# Designing a minibinder against a bacterial carboxymuconolactone decarboxylase family protein

The target is a bacterial protein of the carboxymuconolactone decarboxylase family, and the binder is a 65-residue minibinder.

Target sequence: MMDFTIHTTDTAPQDSRETLAAVVDKFGFVPNVVGVMAESPALLKAYATLSSLFEETSLTPTERNVVILAISATNACSYCVAAHSVGATMQKVPADVIEALRSGRPLSDGKLEALRRLAAAIVETRGYPKDDVVRAFLDAGYSRANLLEVIVGVGMKTLSNYTNHIAETPLDDAFQPARWSEPAET

Starting binder: QKFIKNRSNYEEGAKMALFMGPDVKDFDEDEIEEFLEEILEILKELYGEDFDVTVEDLRELADKI

The site brings together three largely helical stretches of the target: Val24 to Phe29, Val86 to Lys92, and Asp173 to Pro177. The binder faces them mainly with helices 1 and 3. Each trial mutates the working design, meaning the best binder so far, and is compared with it. All structures and binding outcomes here are computed, and none has been checked by experiment.

## The face of helix 1

Trial 1. Is the Gly13 to Ile variant predicted to bind worse than the working design?

Result: Yes, it is worse. Gly13, in helix 1, only grazes the target's Met90 and Ala174. With isoleucine there, the complex has no reliable modelled arrangement. A branched side chain may be hard to fit where there was none, but no new contacts are available to confirm this.

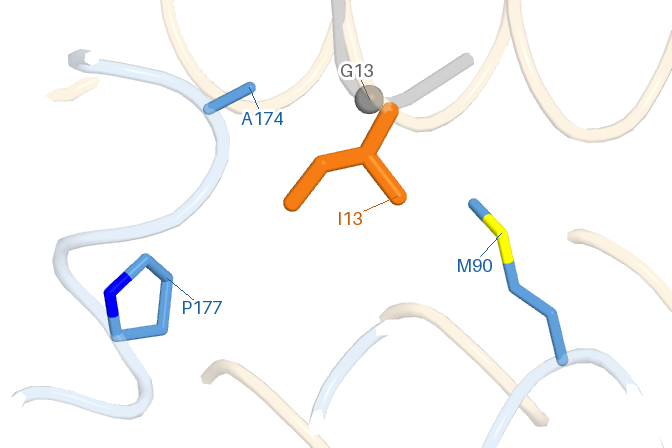
Gly13 to Ile near target Met90, Ala174 and Pro177, with the old side chain in gray, the new one in orange and the target's residues in blue. In every panel, a dashed line is a polar contact in that particular model; the text counts only contacts that most of the models share.

Trial 2. Would Phe19 to Leu tighten or loosen the predicted grip on the target?

Result: Tighten it, by a wide margin. Phe19, late in helix 1, lies against target Asp25, Lys26, Phe27 and Gly28, whereas leucine touches only Lys26 and Phe27. The smaller side chain stays hydrophobic and may settle against this helix end more easily than a rigid ring. Leu19 enters the working design.

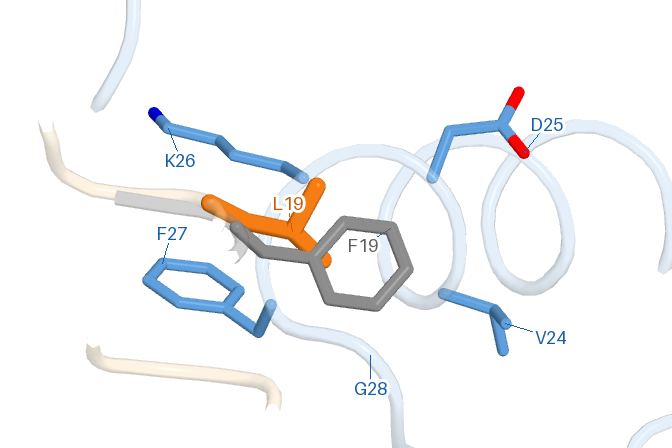
Phe19 to Leu beside the target stretch from Val24 to Gly28.

Trial 3. Does the Gly13 to Tyr variant retain, exceed or fall short of the working design's predicted binding?

Result: It falls short. Tyrosine rests on target Ala174, which glycine only brushes, but the faint contact with target Met90 disappears. The added packing may not repay the cost of accommodating a large ring in this binder.

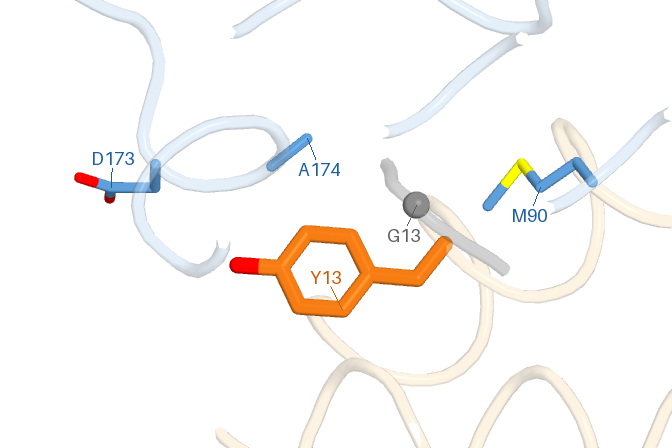
Gly13 to Tyr with target Met90, Asp173 and Ala174.

Trial 4. Is a variant combining Gly13 to Tyr with Ile39 to Gln expected to bind worse?

Result: Yes, far worse. Ile39, in helix 3, has no stable contact with the target, yet the double mutant finds no dependable placement. Since Tyr13 alone costs less, Gln39 seems to deepen the loss in this pairing, perhaps by disturbing the binder's own packing.

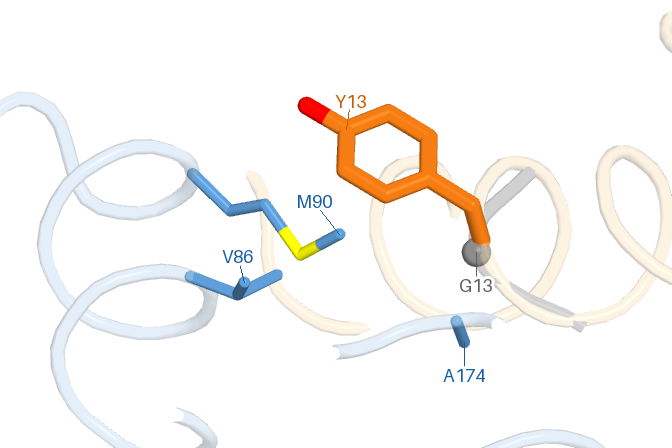
Gly13 to Tyr, one of the two mutations, near target Val86, Met90 and Ala174.

Trial 5. Would Gly13 to Gln strengthen or weaken the modelled hold?

Result: Weaken it greatly. Like glycine, glutamine only skims target Met90 and Ala174, so the contacts do not explain the drop. Its polar amide may be poorly placed between two nonpolar residues. Gly13 stays for now.

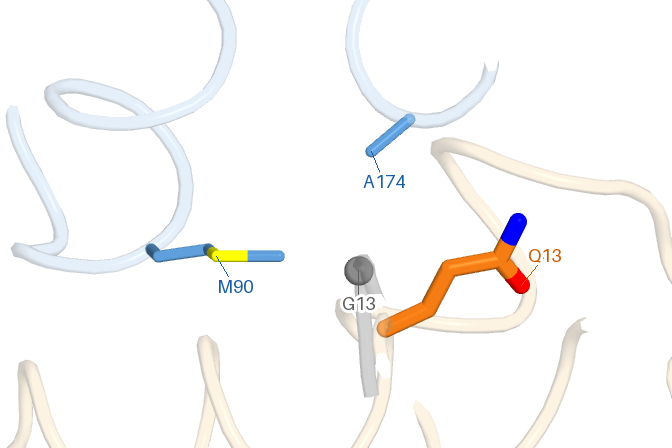
Gly13 to Gln beside target Met90 and Ala174.

Trial 6. With Ala17 to Lys and Met20 to Thr, does predicted binding hold, rise or fall?

Result: It falls steeply. In helix 1, Ala17 sits against target Met90, and Met20 reaches target Gly87, Met90 and Gln91. The variant cannot be positioned with confidence. Lysine brings bulk and charge to a nonpolar contact, and threonine lacks methionine's reach, so either or both could be responsible.

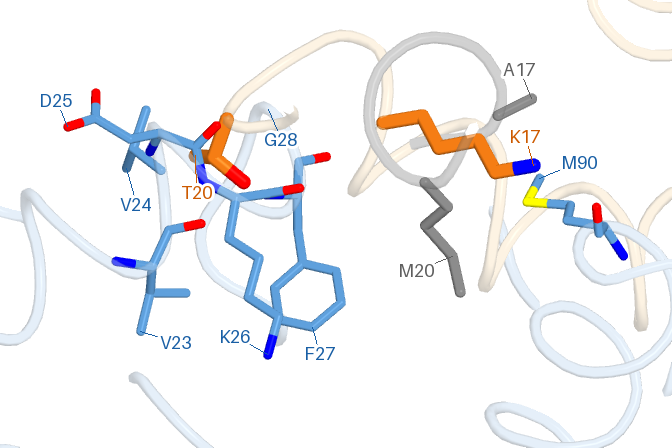
Ala17 to Lys and Met20 to Thr, laid onto the earlier design's pose, with target Val23 to Gly28 and Met90.

## Around the target's Met90

Trial 7. Is Ile39 to Gln, on its own, predicted to bind worse than the working design?

Result: No, it is about equivalent. Glutamine comes just within reach of target Met90 and Lys92, where isoleucine has no steady partner. Binder Met20 trades target Met90 for Phe27, and binder Ile42 picks up target Thr89. These shifts seem to balance out, and Ile39 remains.

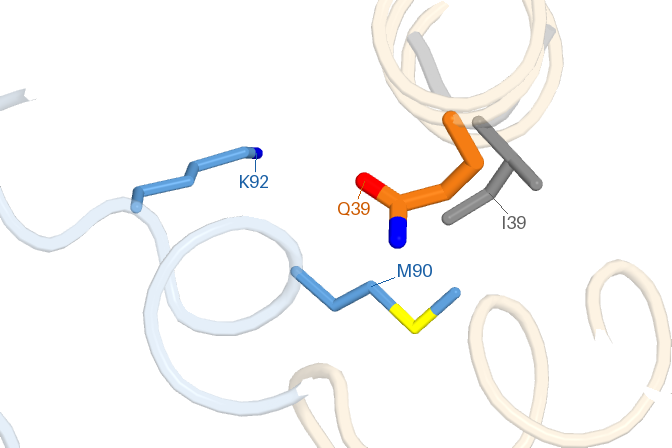
Ile39 to Gln near target Met90 and Lys92.

Trial 8. Would Gly13 to Tyr together with Gly21 to Asn tighten or loosen the computed grip?

Result: Tighten it. Tyr13 again rests on target Ala174. In the loop after helix 1, Gly21 has no lasting target contact, but Asn21 forms a hydrogen bond to the backbone of target Met90. The backbone of binder Met20 gains a hydrogen bond to target Gln91, binder Ile42 moves from target Met90 to Thr89, and binder Tyr47 now meets Met90.

Because Tyr13 alone is unfavorable, adding Asn21 makes the difference, plausibly by anchoring the loop to exposed backbone at the end of a target helix. Asn21 is not tested alone, so whether Tyr13 helps in its company is unknown. Both mutations join Leu19 in the working design.

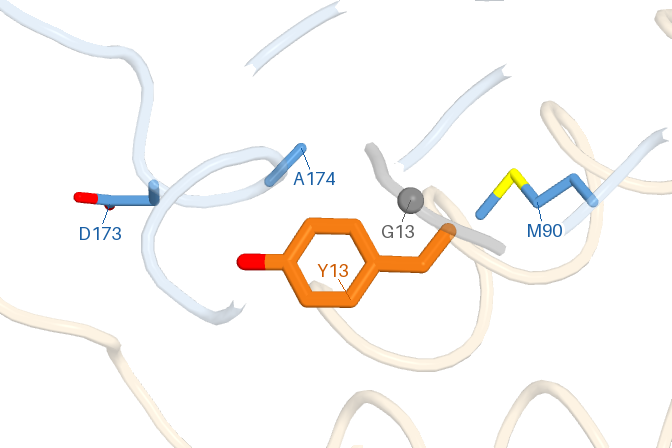
Gly13 to Tyr, one of the two mutations, with target Met90, Asp173 and Ala174.

Trial 9. Do Gln1 to Lys and Met20 to Glu retain, exceed or fall short of the working design's predicted binding?

Result: They fall short. At the binder's N terminus, Lys1 gives up glutamine's faint contacts with target Asp173 and Gln176. Glu20 still touches target Met90 and Gln91 and has a hydrogen bond to the latter, but loses Gly87. A charge beside Met90 may be costly, although the two mutations cannot be separated.

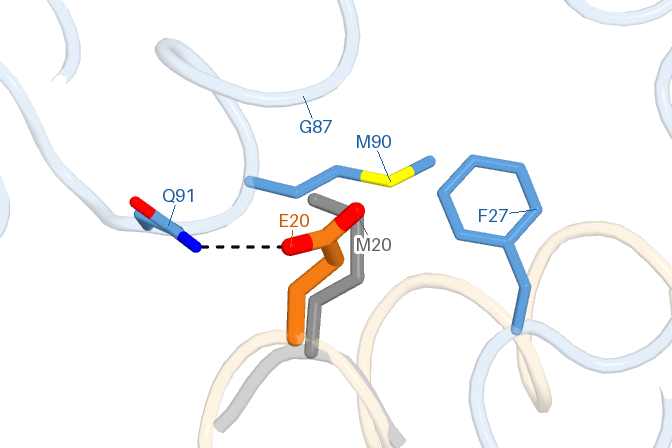
Met20 to Glu among target Phe27, Gly87, Met90 and Gln91.

Trial 10. Is the variant with Tyr13 to Phe and Leu46 to Gln expected to bind worse?

Result: Yes, much worse. Beforehand, Tyr13 contacts target Ala174, and Leu46 in helix 3 lies on target Thr89 and Met90. Afterwards no trustworthy binding arrangement emerges. Phenylalanine removes a hydroxyl, while glutamine makes a hydrophobic contact polar. The latter looks more disruptive, but neither is tested alone.

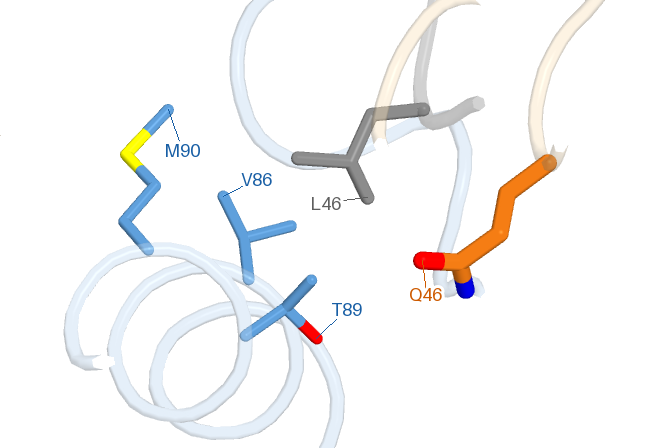
Leu46 to Gln, laid onto the earlier design's pose, with target Val86, Thr89 and Met90.

Trial 11. With Tyr13 and Asn21 in place, would Ile39 to Gln tighten or loosen the predicted grip?

Result: Loosen it. Ile39 now grazes target Met90. Glutamine forms a hydrogen bond to that residue's backbone, while binder Ile42 loses target Lys92. Asn21 already serves this backbone in the working design, so another partner may add too little to offset the lost packing. A mutation that is neutral in one setting can hurt in another.

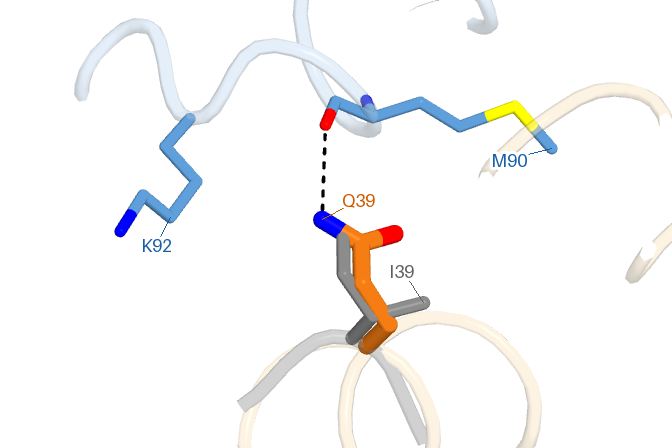
Ile39 to Gln beside target Met90 and Lys92.

Trial 12. Does Met20 to Leu match, beat or trail the working design in predicted binding?

Result: It roughly matches it. Leucine keeps the contact with target Met90 and the backbone hydrogen bond to target Gln91, exchanging packing against Gly87 and Gln91 for target Phe27. Either sizeable hydrophobic side chain seems to serve here, and Met20 is kept.

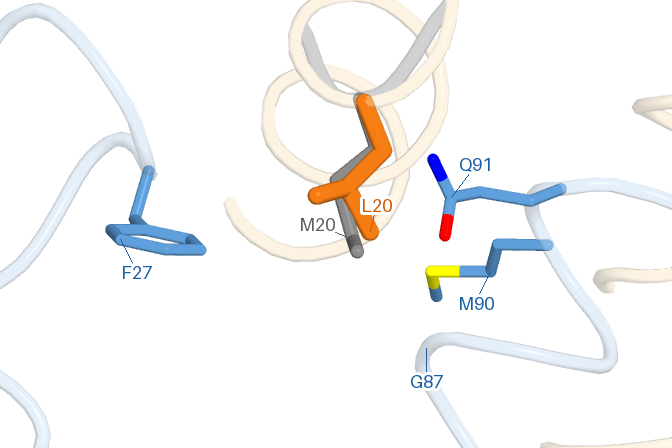
Met20 to Leu among target Phe27, Gly87, Met90 and Gln91.

Trial 13. Are Gln1 to Arg and Asn21 to Met together predicted to worsen binding?

Result: Yes, sharply. Arg1 loses the light contacts with target Asp173 and Gln176. Met21 leans on target Met90, but its side chain cannot replace asparagine's hydrogen bond, and binder Ile42 leaves target Lys92. Losing the polar anchor is a plausible cause, consistent with trial 8, though Arg1 may contribute.

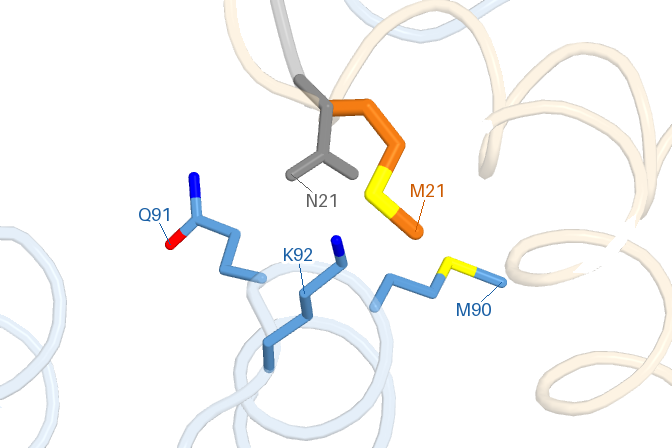
Asn21 to Met with target Met90, Gln91 and Lys92.

## The start of helix 3 and the N-terminal loop

Trial 14. Would Asp30 to Glu tighten or loosen the modelled hold?

Result: Neither, likely. This position in helix 3 has no steady target contact with either side chain, and the negative charge is preserved. Binder Ile42 loses target Lys92 here too, suggesting that this contact alone matters little. Asp30 stays.

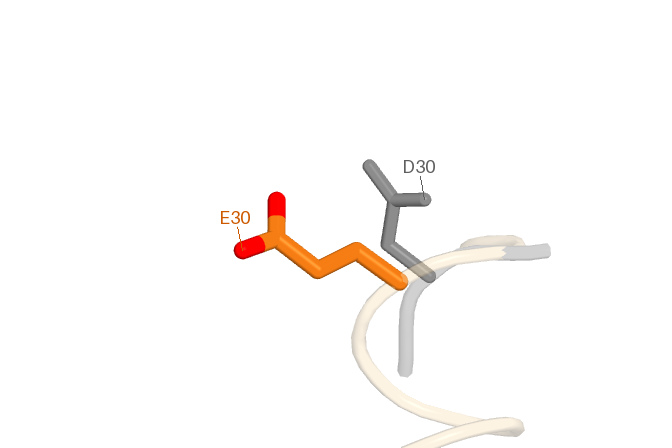
Asp30 to Glu, with no target residue close enough to be drawn.

Trial 15. Does Phe3 to Thr retain, exceed or fall short of the working design's predicted binding?

Result: It retains it, more or less. Phe3, in the N-terminal loop, lies against target Gln176, and the smaller threonine gives up that contact. This outlying interaction appears dispensable, but removing it brings no gain, so Phe3 remains.

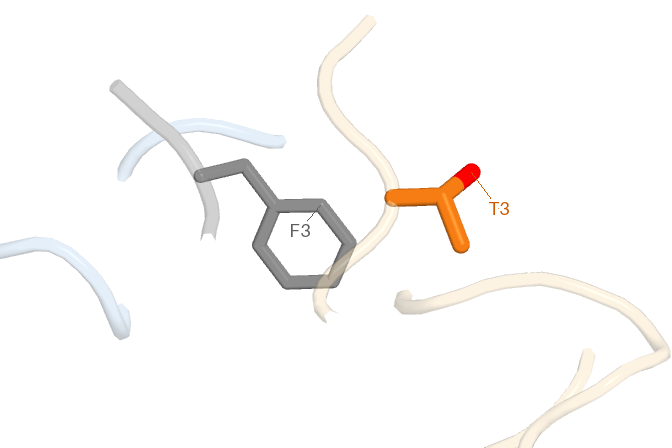
Phe3 to Thr, with the old binder laid onto the new pose and no target residue close enough to be drawn.

## The whole interface

The best design overall comes from trial 8 and carries Gly13 to Tyr, Phe19 to Leu and Gly21 to Asn. It is predicted to bind far better than the starting binder, with a confidently modelled interface.

Final binder: QKFIKNRSNYEEYAKMALLMNPDVKDFDEDEIEEFLEEILEILKELYGEDFDVTVEDLRELADKI

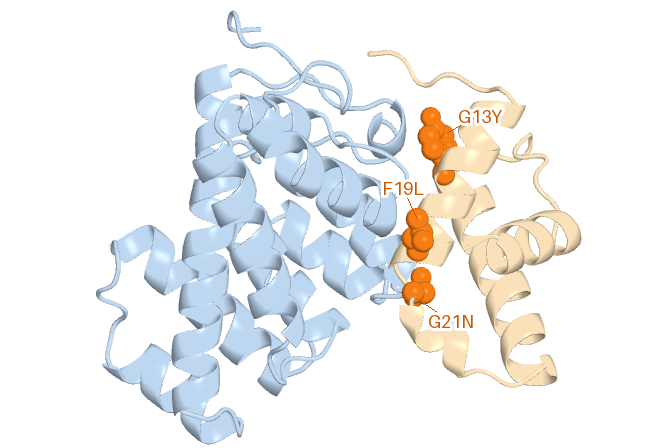
The final complex, with the target in pale blue, the binder in pale orange and the side chains that differ from the start as orange spheres.

The predictions favor a largely nonpolar surround for target Met90, supplied by binder Met16, Ala17, Met20, Leu46 and Tyr47. Methionine and leucine serve about equally at binder position 20, while leucine is strongly preferred to phenylalanine at 19, against target Lys26 and Phe27. Polar contacts border this patch: binder Asn21 bonds to the backbone of target Met90, and the backbone of binder Met20 to target Gln91. Binder Tyr47's hydrogen bond to the backbone of target Ala174 and binder Glu38's salt bridge to target Lys92 appear in both the starting and final designs, though no trial tests them.

The predictions argue against isoleucine or glutamine at binder position 13, and support tyrosine there only alongside Asn21. Glutamine at 39 offers no gain. Variants with polar or charged residues at 17, 20 or 46, or methionine at 21, also fare worse, although each carries a second mutation. Binder positions 3 and 30 tolerate the replacements tried.